Engineer: The binder covers a stretch of helix, strand and loop on Cys-tRNA(Pro) deacylase from Actinomycetes, where hydrophobic side chains lie among positive charges.

The target sequence is: MSSAVEAVKATGIEYDVIRHGPVNSAAEAAAARGMEIRDLVKTLVVRRADGDFLFVLVPGDRAVSWPKLRTLLGVNRLSMPDAATAKGATGYERGTITPFGSLRAWPVIADATLRGRTVSLGAGEHGVALRVAADAAVECLGGTFADVTDLTP

The starting design, a 71-residue minibinder, is: NNNKSSLSKEEKEEILEFLEEILKELSKIIQEIEEEAKKASGEDKEKLEKILEELEEIFFEIKEIEWDLSQ

Backbone model:
């Protein structure tokens, strides 16, 4: 059982663990999970400064808006770490990242359009996802909802 | 051509490793230009900051491909 699955179990919120075979795209993953791509959440690791990270939860059909995120956080610059740095901050490999069971309890910002939805999150293992109510997940992670994305074309 | 849907685990990992190498090199370039922008002023600084914006957009586009393929 991964650190992520142990962590979500410990919260007491309703969740499902979805295990599917290998897939080569988000569209295939959505089909395998029985979900729409808009309900697959991208968990971005964002760096404000050296050693200062946060999670941004983004719908699968949207992209983070760096201007909106910078304004929300009151900073001039943000960056994304490479996979090695993200693994050092979270304990997770690329493509498996989740705030649940992360090495540190980094702040969580969820895009406002996730409110009221059932979503899938990474689970720390390839081919495995957590299905949860977004509101319950964000609440138990101590996170906030904010308008931080744009639709992708 | 039926090969597209039969991407092997090994081929997928090779592509992902290649994307990470590009991101690593792009990070170095971004860092160098950030340092130059700190030293610059006026029009030169504005040009460097626009270049940074474009490079960061490319960085994010590659991260999106990485996420898509990592599922």

What holds them together?

Analyst: Every structure and outcome here is predicted by a model, not measured. The binder's second helix lays F60 against target L44, A63, V64, W66 and M80, and W67 against target A26, L40 and K42. Its first helix reaches target V23, A83, R77 and R94. Each step mutates the reference, the best design so far.

Engineer: What does E56N/F60Y/D68E do?

Analyst: Predicted affinity holds steady, so the start remains the reference. Y60 keeps the phenylalanine's contacts, and its hydroxyl allows a hydrogen bond to the backbone of target V64. N56 gives up a salt bridge to target R77, while E68 retains only part of the bonding to target A26. Gains and losses may cancel.

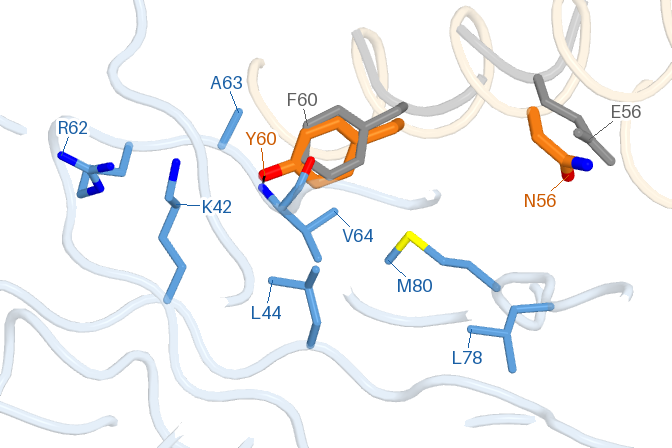
F60Y and E56N near target L44, V64 and L78, with old side chains gray, new ones orange and target residues blue. Each close-up shows one of several predicted models, with close polar atoms joined by dashes; a bond that most other predictions lack is treated as absent in the text.

Engineer: And K12Y/L69F/Q71H?

Analyst: Predicted affinity falls. Y12 rests against target N24 but loses the lysine's hydrogen bond to the V23 backbone. At the binder's C-terminus, H71 keeps the glutamine's packing but not its bond to target R33. F69 only grazes the target, so the lost polar contacts are the likelier cause.

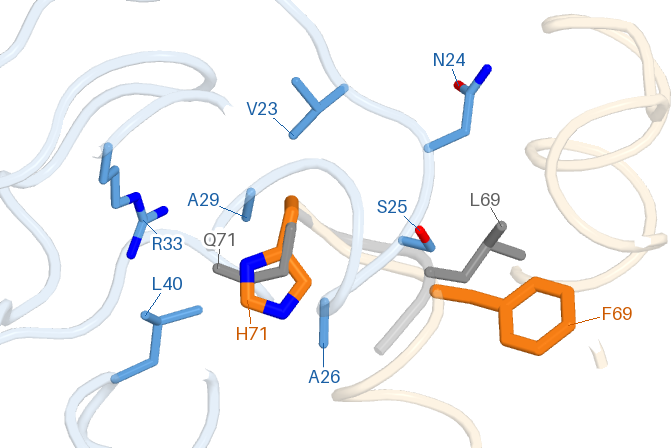
Q71H and L69F beside target N24, A26 and R33.

Engineer: What about E49D/E56N, in the second helix?

Analyst: Predicted affinity decreases sharply. N56 loses the salt bridge to target R77, the binder shifts, and its F60 leaves target M80. Position 49 has no stable contact either way. E56N was tolerated in the first step, so that lost bridge alone is a poor explanation.

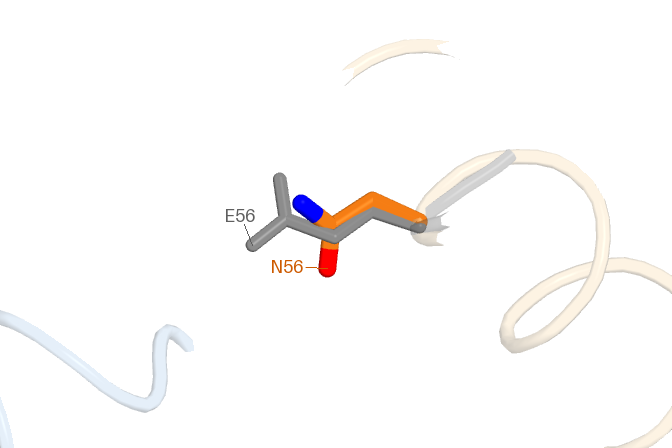
E56N, with the old binder overlaid on the new pose and no target residue near enough to draw.

Engineer: How does K12Q/F59V/E64K fare?

Analyst: It is expected to reduce affinity greatly. The model cannot place the binder reliably, so only the old contacts offer clues: K12 bonded to target V23, F59 lay against M80, and E64 paired with K42. Lysine at 64 could repel that target lysine, though any of the mutations may contribute.

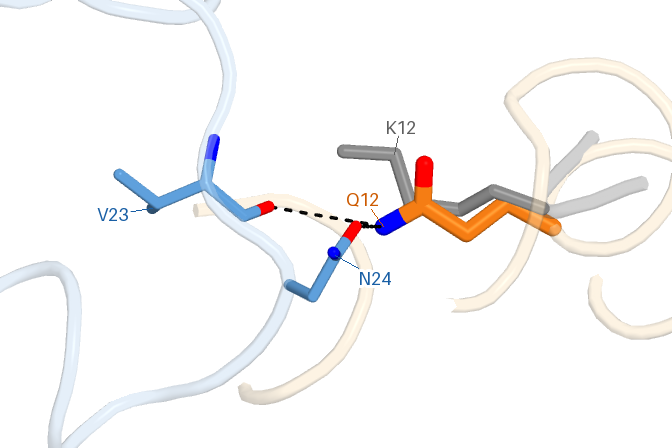
K12Q beside target V23 and N24.

Engineer: What happens with E34W/A37I/K63W?

Analyst: Predicted affinity rises substantially, and this becomes the reference. In the second helix, K63 touched only target M80, whereas W63 spreads across K42, T43, L44 and M80. A broad ring plausibly suits that largely nonpolar patch better than a charge. In the first helix, W34 swaps a salt bridge with target R77 for packing against it, and I37 makes no lasting contact. The credit cannot be divided among them.

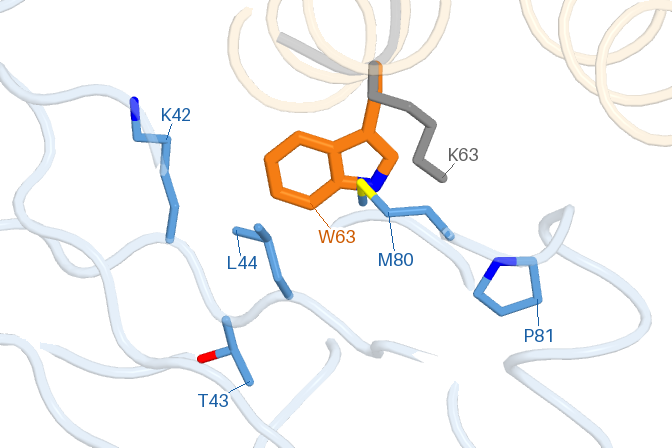
K63W against target K42, T43, L44 and M80.

Engineer: On that new reference, what does F59I/S70Y/Q71S do?

Analyst: Predicted affinity decreases. I59 still meets target M80, and Y70 trades a backbone hydrogen bond with target H126 for packing against R94, G95 and H126. The short S71 no longer reaches target A29 or R33, which may outweigh the tyrosine's added surface.

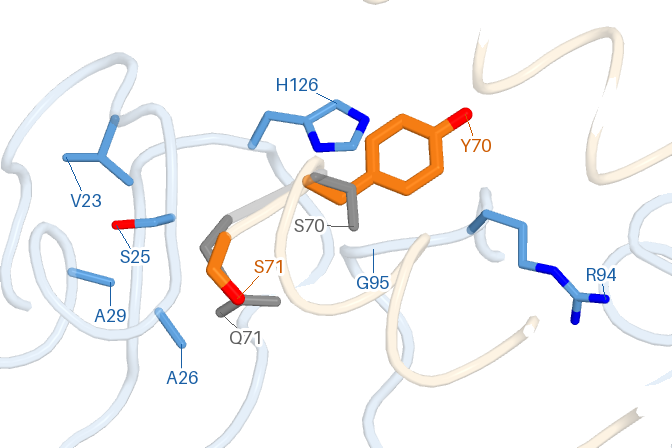
Q71S and S70Y near target A26, A29, R94 and H126.

Engineer: And S6N/E20Y?

Analyst: Predicted affinity is about the same, so neither is kept. E20, in the first helix, contacted target A83. Y20 covers M80, D82, A83 and R94 and bonds to the P81 backbone. However, the binder shifts and its W34 and L52 leave target R77, perhaps offsetting the gain. N6 loses a marginal contact with target N24.

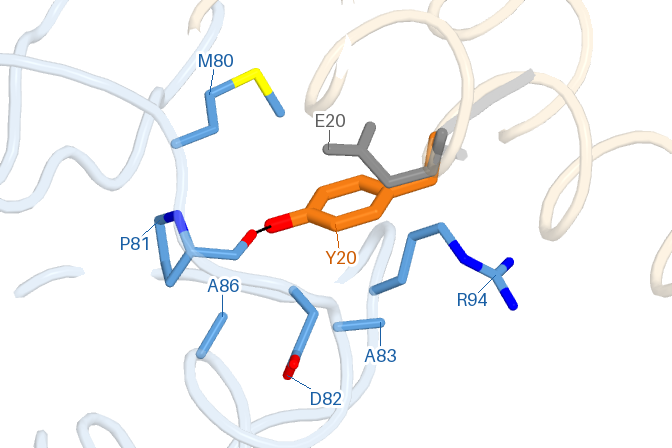
E20Y near target M80, P81, A83 and R94, with the old binder overlaid on the new pose.

Engineer: What comes of L7N/E56Q?

Analyst: There is no appreciable change in predicted affinity. In this reference E56 only skims the target, and the neutral Q56 finds a hydrogen bond to the backbone of target L78. N7, in the N-terminal loop, loses the leucine's faint contact with target N24. The acid at 56 looks dispensable here.

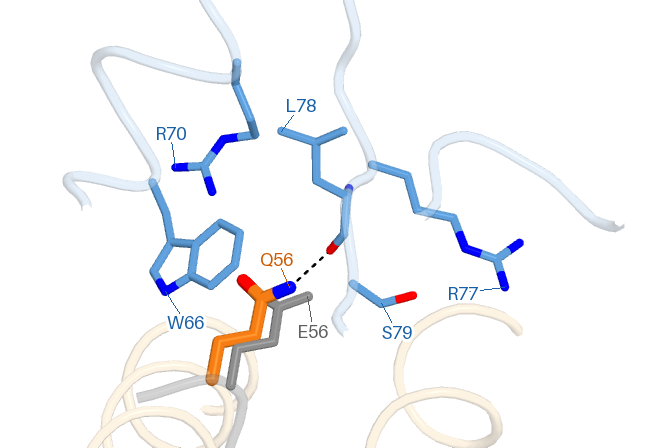
E56Q near target W66, R77 and L78.

Engineer: How about N2F/K4F/D68E?

Analyst: Predicted affinity stays level. F2 finds no stable partner, and F4 bonds to target N24 just as the lysine did, through its backbone, which needs no particular side chain. E68 stays against target S25 and A26, losing the backbone-to-backbone bond with A26 at no evident net cost.

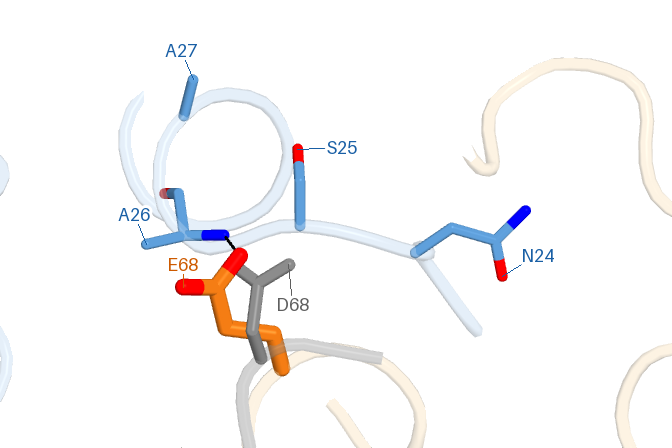
D68E beside target S25 and A26.

Engineer: And K4D/L16S?

Analyst: This pair is expected to reduce affinity. D4 loses the backbone bond to target N24, and S16, in the first helix, loses a light contact with target R94. Farther away, binder D68 and Q71 lose contacts with target A26. The effect seems spread out, and the contacts single out neither mutation.

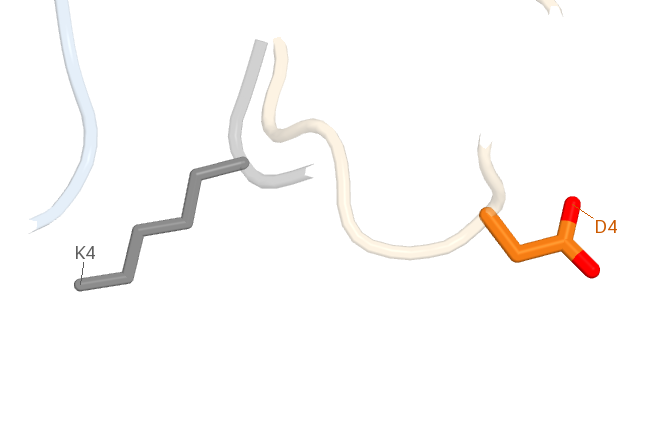
K4D, with the old binder overlaid on the new pose and no target residue within drawing range.

Engineer: What does Q31M/Q71N give?

Analyst: Predicted affinity falls. M31, in the first helix, settles against target R77, where the glutamine only brushed R47 and D50. N71 keeps the hydrogen bond to target R33 and adds a backbone bond to G127, but leaves A26 and A29. An amide alone may be insufficient without glutamine's extra length.

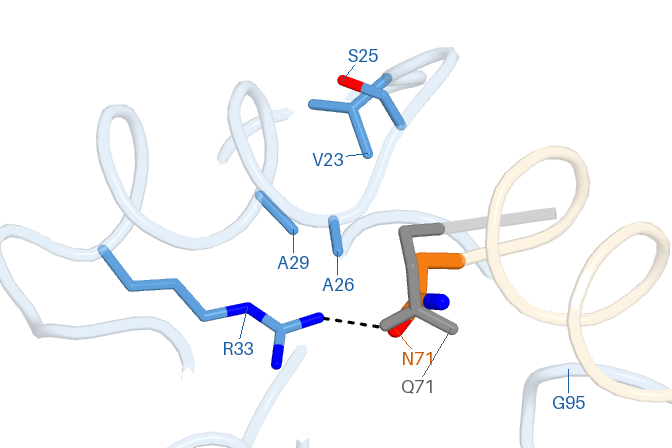
Q71N near target A26, A29 and R33.

Engineer: What about L16V/W34Y/W67G?

Analyst: Predicted affinity decreases steeply. Glycine at 67 removes the ring that lay across target A26, L40 and K42, and neighbouring binder D68 loses its bonds to A26. Y34 still meets target R77 and adds a bond to the L78 backbone, while V16 loses only a slight contact. W67G is the likeliest cause, especially as glycine also tends to loosen helices.

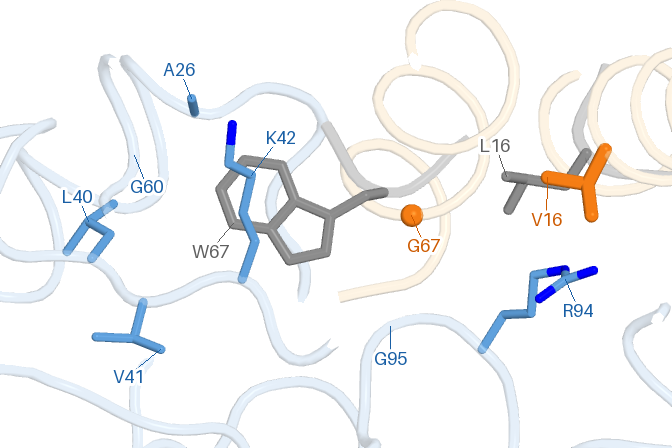
W67G and L16V near target A26, L40, K42 and R94.

Engineer: And K4F/D68T?

Analyst: Predicted affinity is essentially unchanged. F4 keeps the backbone bond to target N24 and also leans against it. T68 stays on target S25 but drops the hydrogen bonds to A26, suggesting that those bonds are not essential on their own.

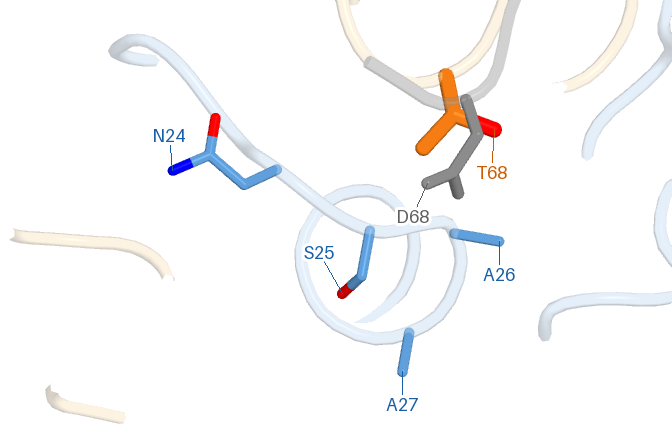
D68T beside target S25 and A26.

Engineer: How does K4R/E49D/E56Q compare?

Analyst: It leaves predicted affinity where it was. R4 keeps the bond to target N24 and adds packing. D49 forms a salt bridge with target R77, which E49 scarcely reached, and Q56 again bonds to target L78. Binder K45 also comes near R77, so repulsion may offset the gains.

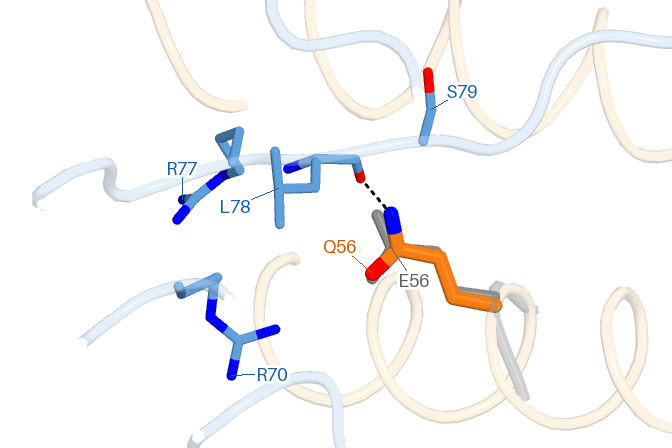
E56Q near target R70, R77 and L78.

Engineer: What happens with K12L/Q71L?

Analyst: Predicted affinity decreases. L71 preserves the packing against target A26 and A29, but leucine's side chain cannot hydrogen-bond to R33. L12 likewise loses the bond to target V23, and binder E66 parts from target R94. Nonpolar replacements seem a poor trade at one or both positions.

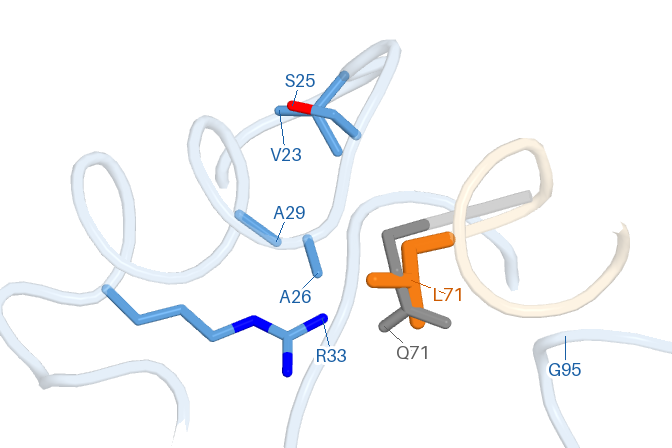
Q71L near target A26, A29 and R33.

Engineer: And K12S/Q71W?

Analyst: These are expected to reduce affinity. W71 covers more than the glutamine did, spanning target V23, S25, A26, A29, R33 and L40, yet makes no hydrogen bond to R33. The short S12 loses the bond to target V23. The extra surface apparently fails to compensate.

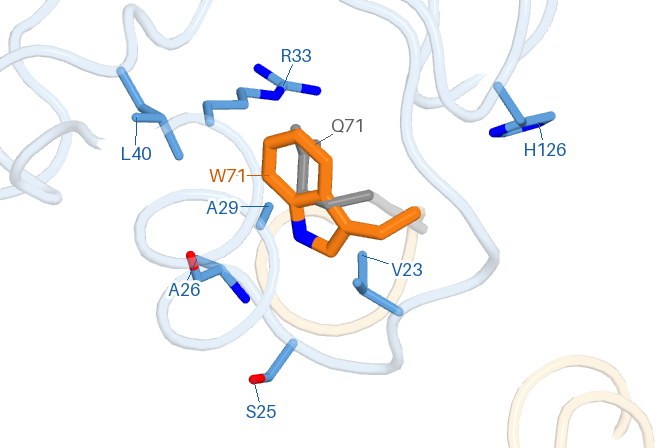
Q71W among target V23, A26, R33 and L40.

Engineer: What does E17Y/K24R/L52Q do?

Analyst: Predicted affinity neither rises nor falls noticeably. R24, in the first helix, lies against target D82 as the lysine did, with the same charge. Y17 loses a faint contact with target R94, and Q52 eases away from target R77. These positions appear peripheral.

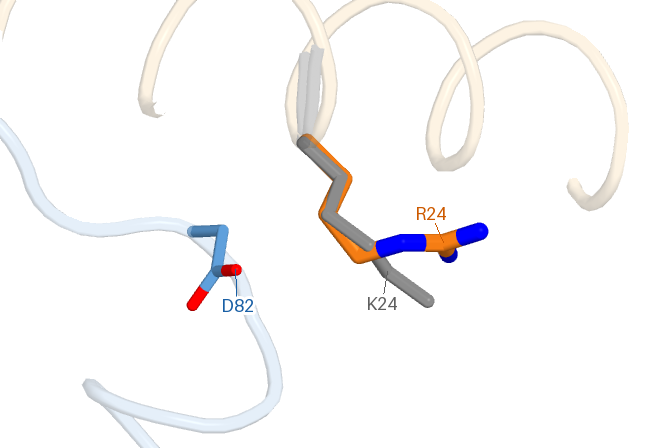
K24R beside target D82.

Engineer: How about E53N/E56N?

Analyst: Predicted affinity increases, making this the reference. Both glutamates in the second helix made little or no contact. N53 now rests against target R70 and bonds to the N76 backbone, while N56 fits against target W66 and S79 and bonds to the M80 backbone. Short amides can donate hydrogen bonds to exposed carbonyls, which charged glutamates cannot. Since E56N brought no gain in earlier combinations, its value probably depends on N53 or on the mutations already kept.

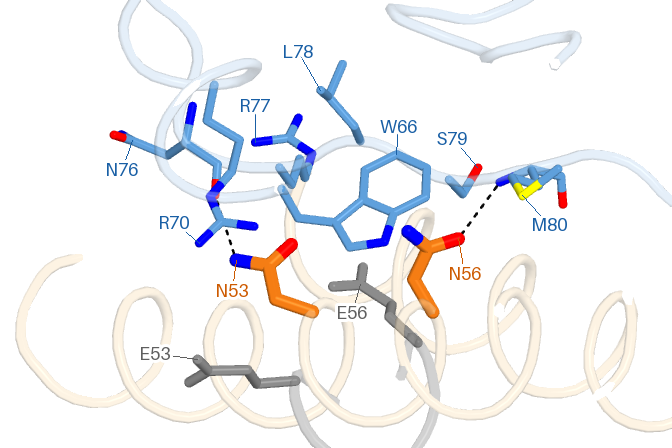
E56N and E53N among target W66, R70, N76 and M80.

Engineer: And E49D/N56G on that reference?

Analyst: Predicted affinity falls a long way. G56 makes a backbone bond to target W66 but loses the asparagine's packing and its bond to M80. D49 moves its salt bridge from target R77 to R70, and the binder's N-terminal loop lets go of target N24. Glycine may weaken both fit and helix, though E49D, tolerated once, has now accompanied two large decreases.

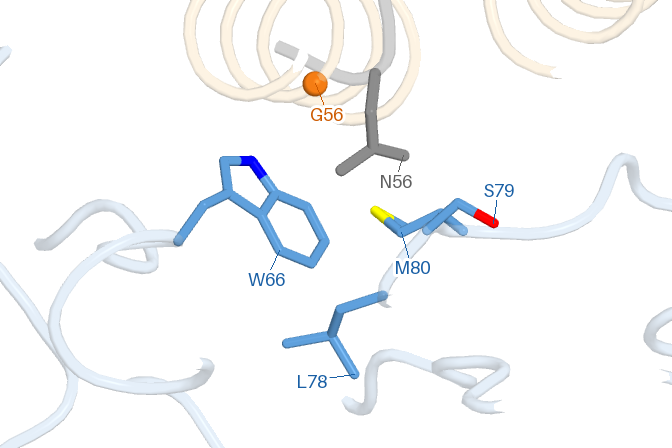
N56G near target W66, S79 and M80.

Engineer: Which design comes out best overall?

Analyst: The one carrying E34W/A37I/E53N/E56N/K63W. Its predicted affinity is far above the start's, and its interface is modelled with confidence.

Its sequence is: NNNKSSLSKEEKEEILEFLEEILKELSKIIQEIWEEIKKASGEDKEKLEKILNELNEIFFEIWEIEWDLSQ

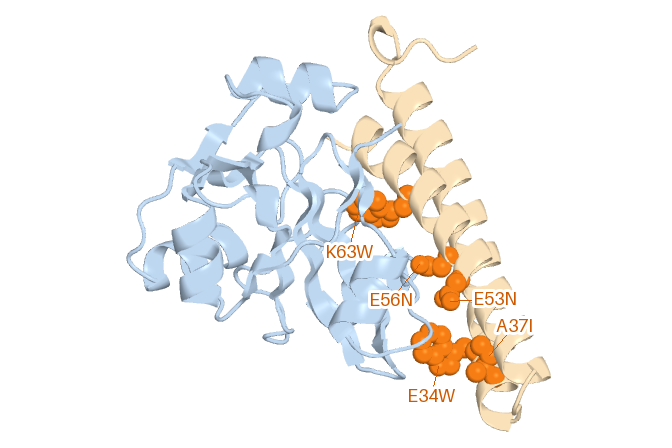
The final complex, with the target pale blue, the binder pale orange and side chains differing from the start as orange spheres.

Engineer: What does this target want from a binder?

Analyst: The predictions favor an aromatic core at binder positions 59, 60, 63 and 67, covering target L40, K42, L44, W66 and M80. Beside it, they favor W34 across target R47 to A49 and R77 to S79, with I37 against R77, and asparagines at 53 and 56 bonding to the target backbone. Acids at binder 49, 64 and 66 complement target R77, K42 and R94.

At the edges, they favor keeping binder K12, which bonds to target V23, and Q71, which combines packing with a bond to target R33. Every design replacing either has lower predicted affinity, although other mutations always come along. Binder positions 24 and 68 look more forgiving.

They argue against glycine at 56 or 67 and, less certainly, against aspartate at 49 or a positive charge facing target K42. Added bulk appears useful over the central patch, but shows no net benefit at the binder's ends.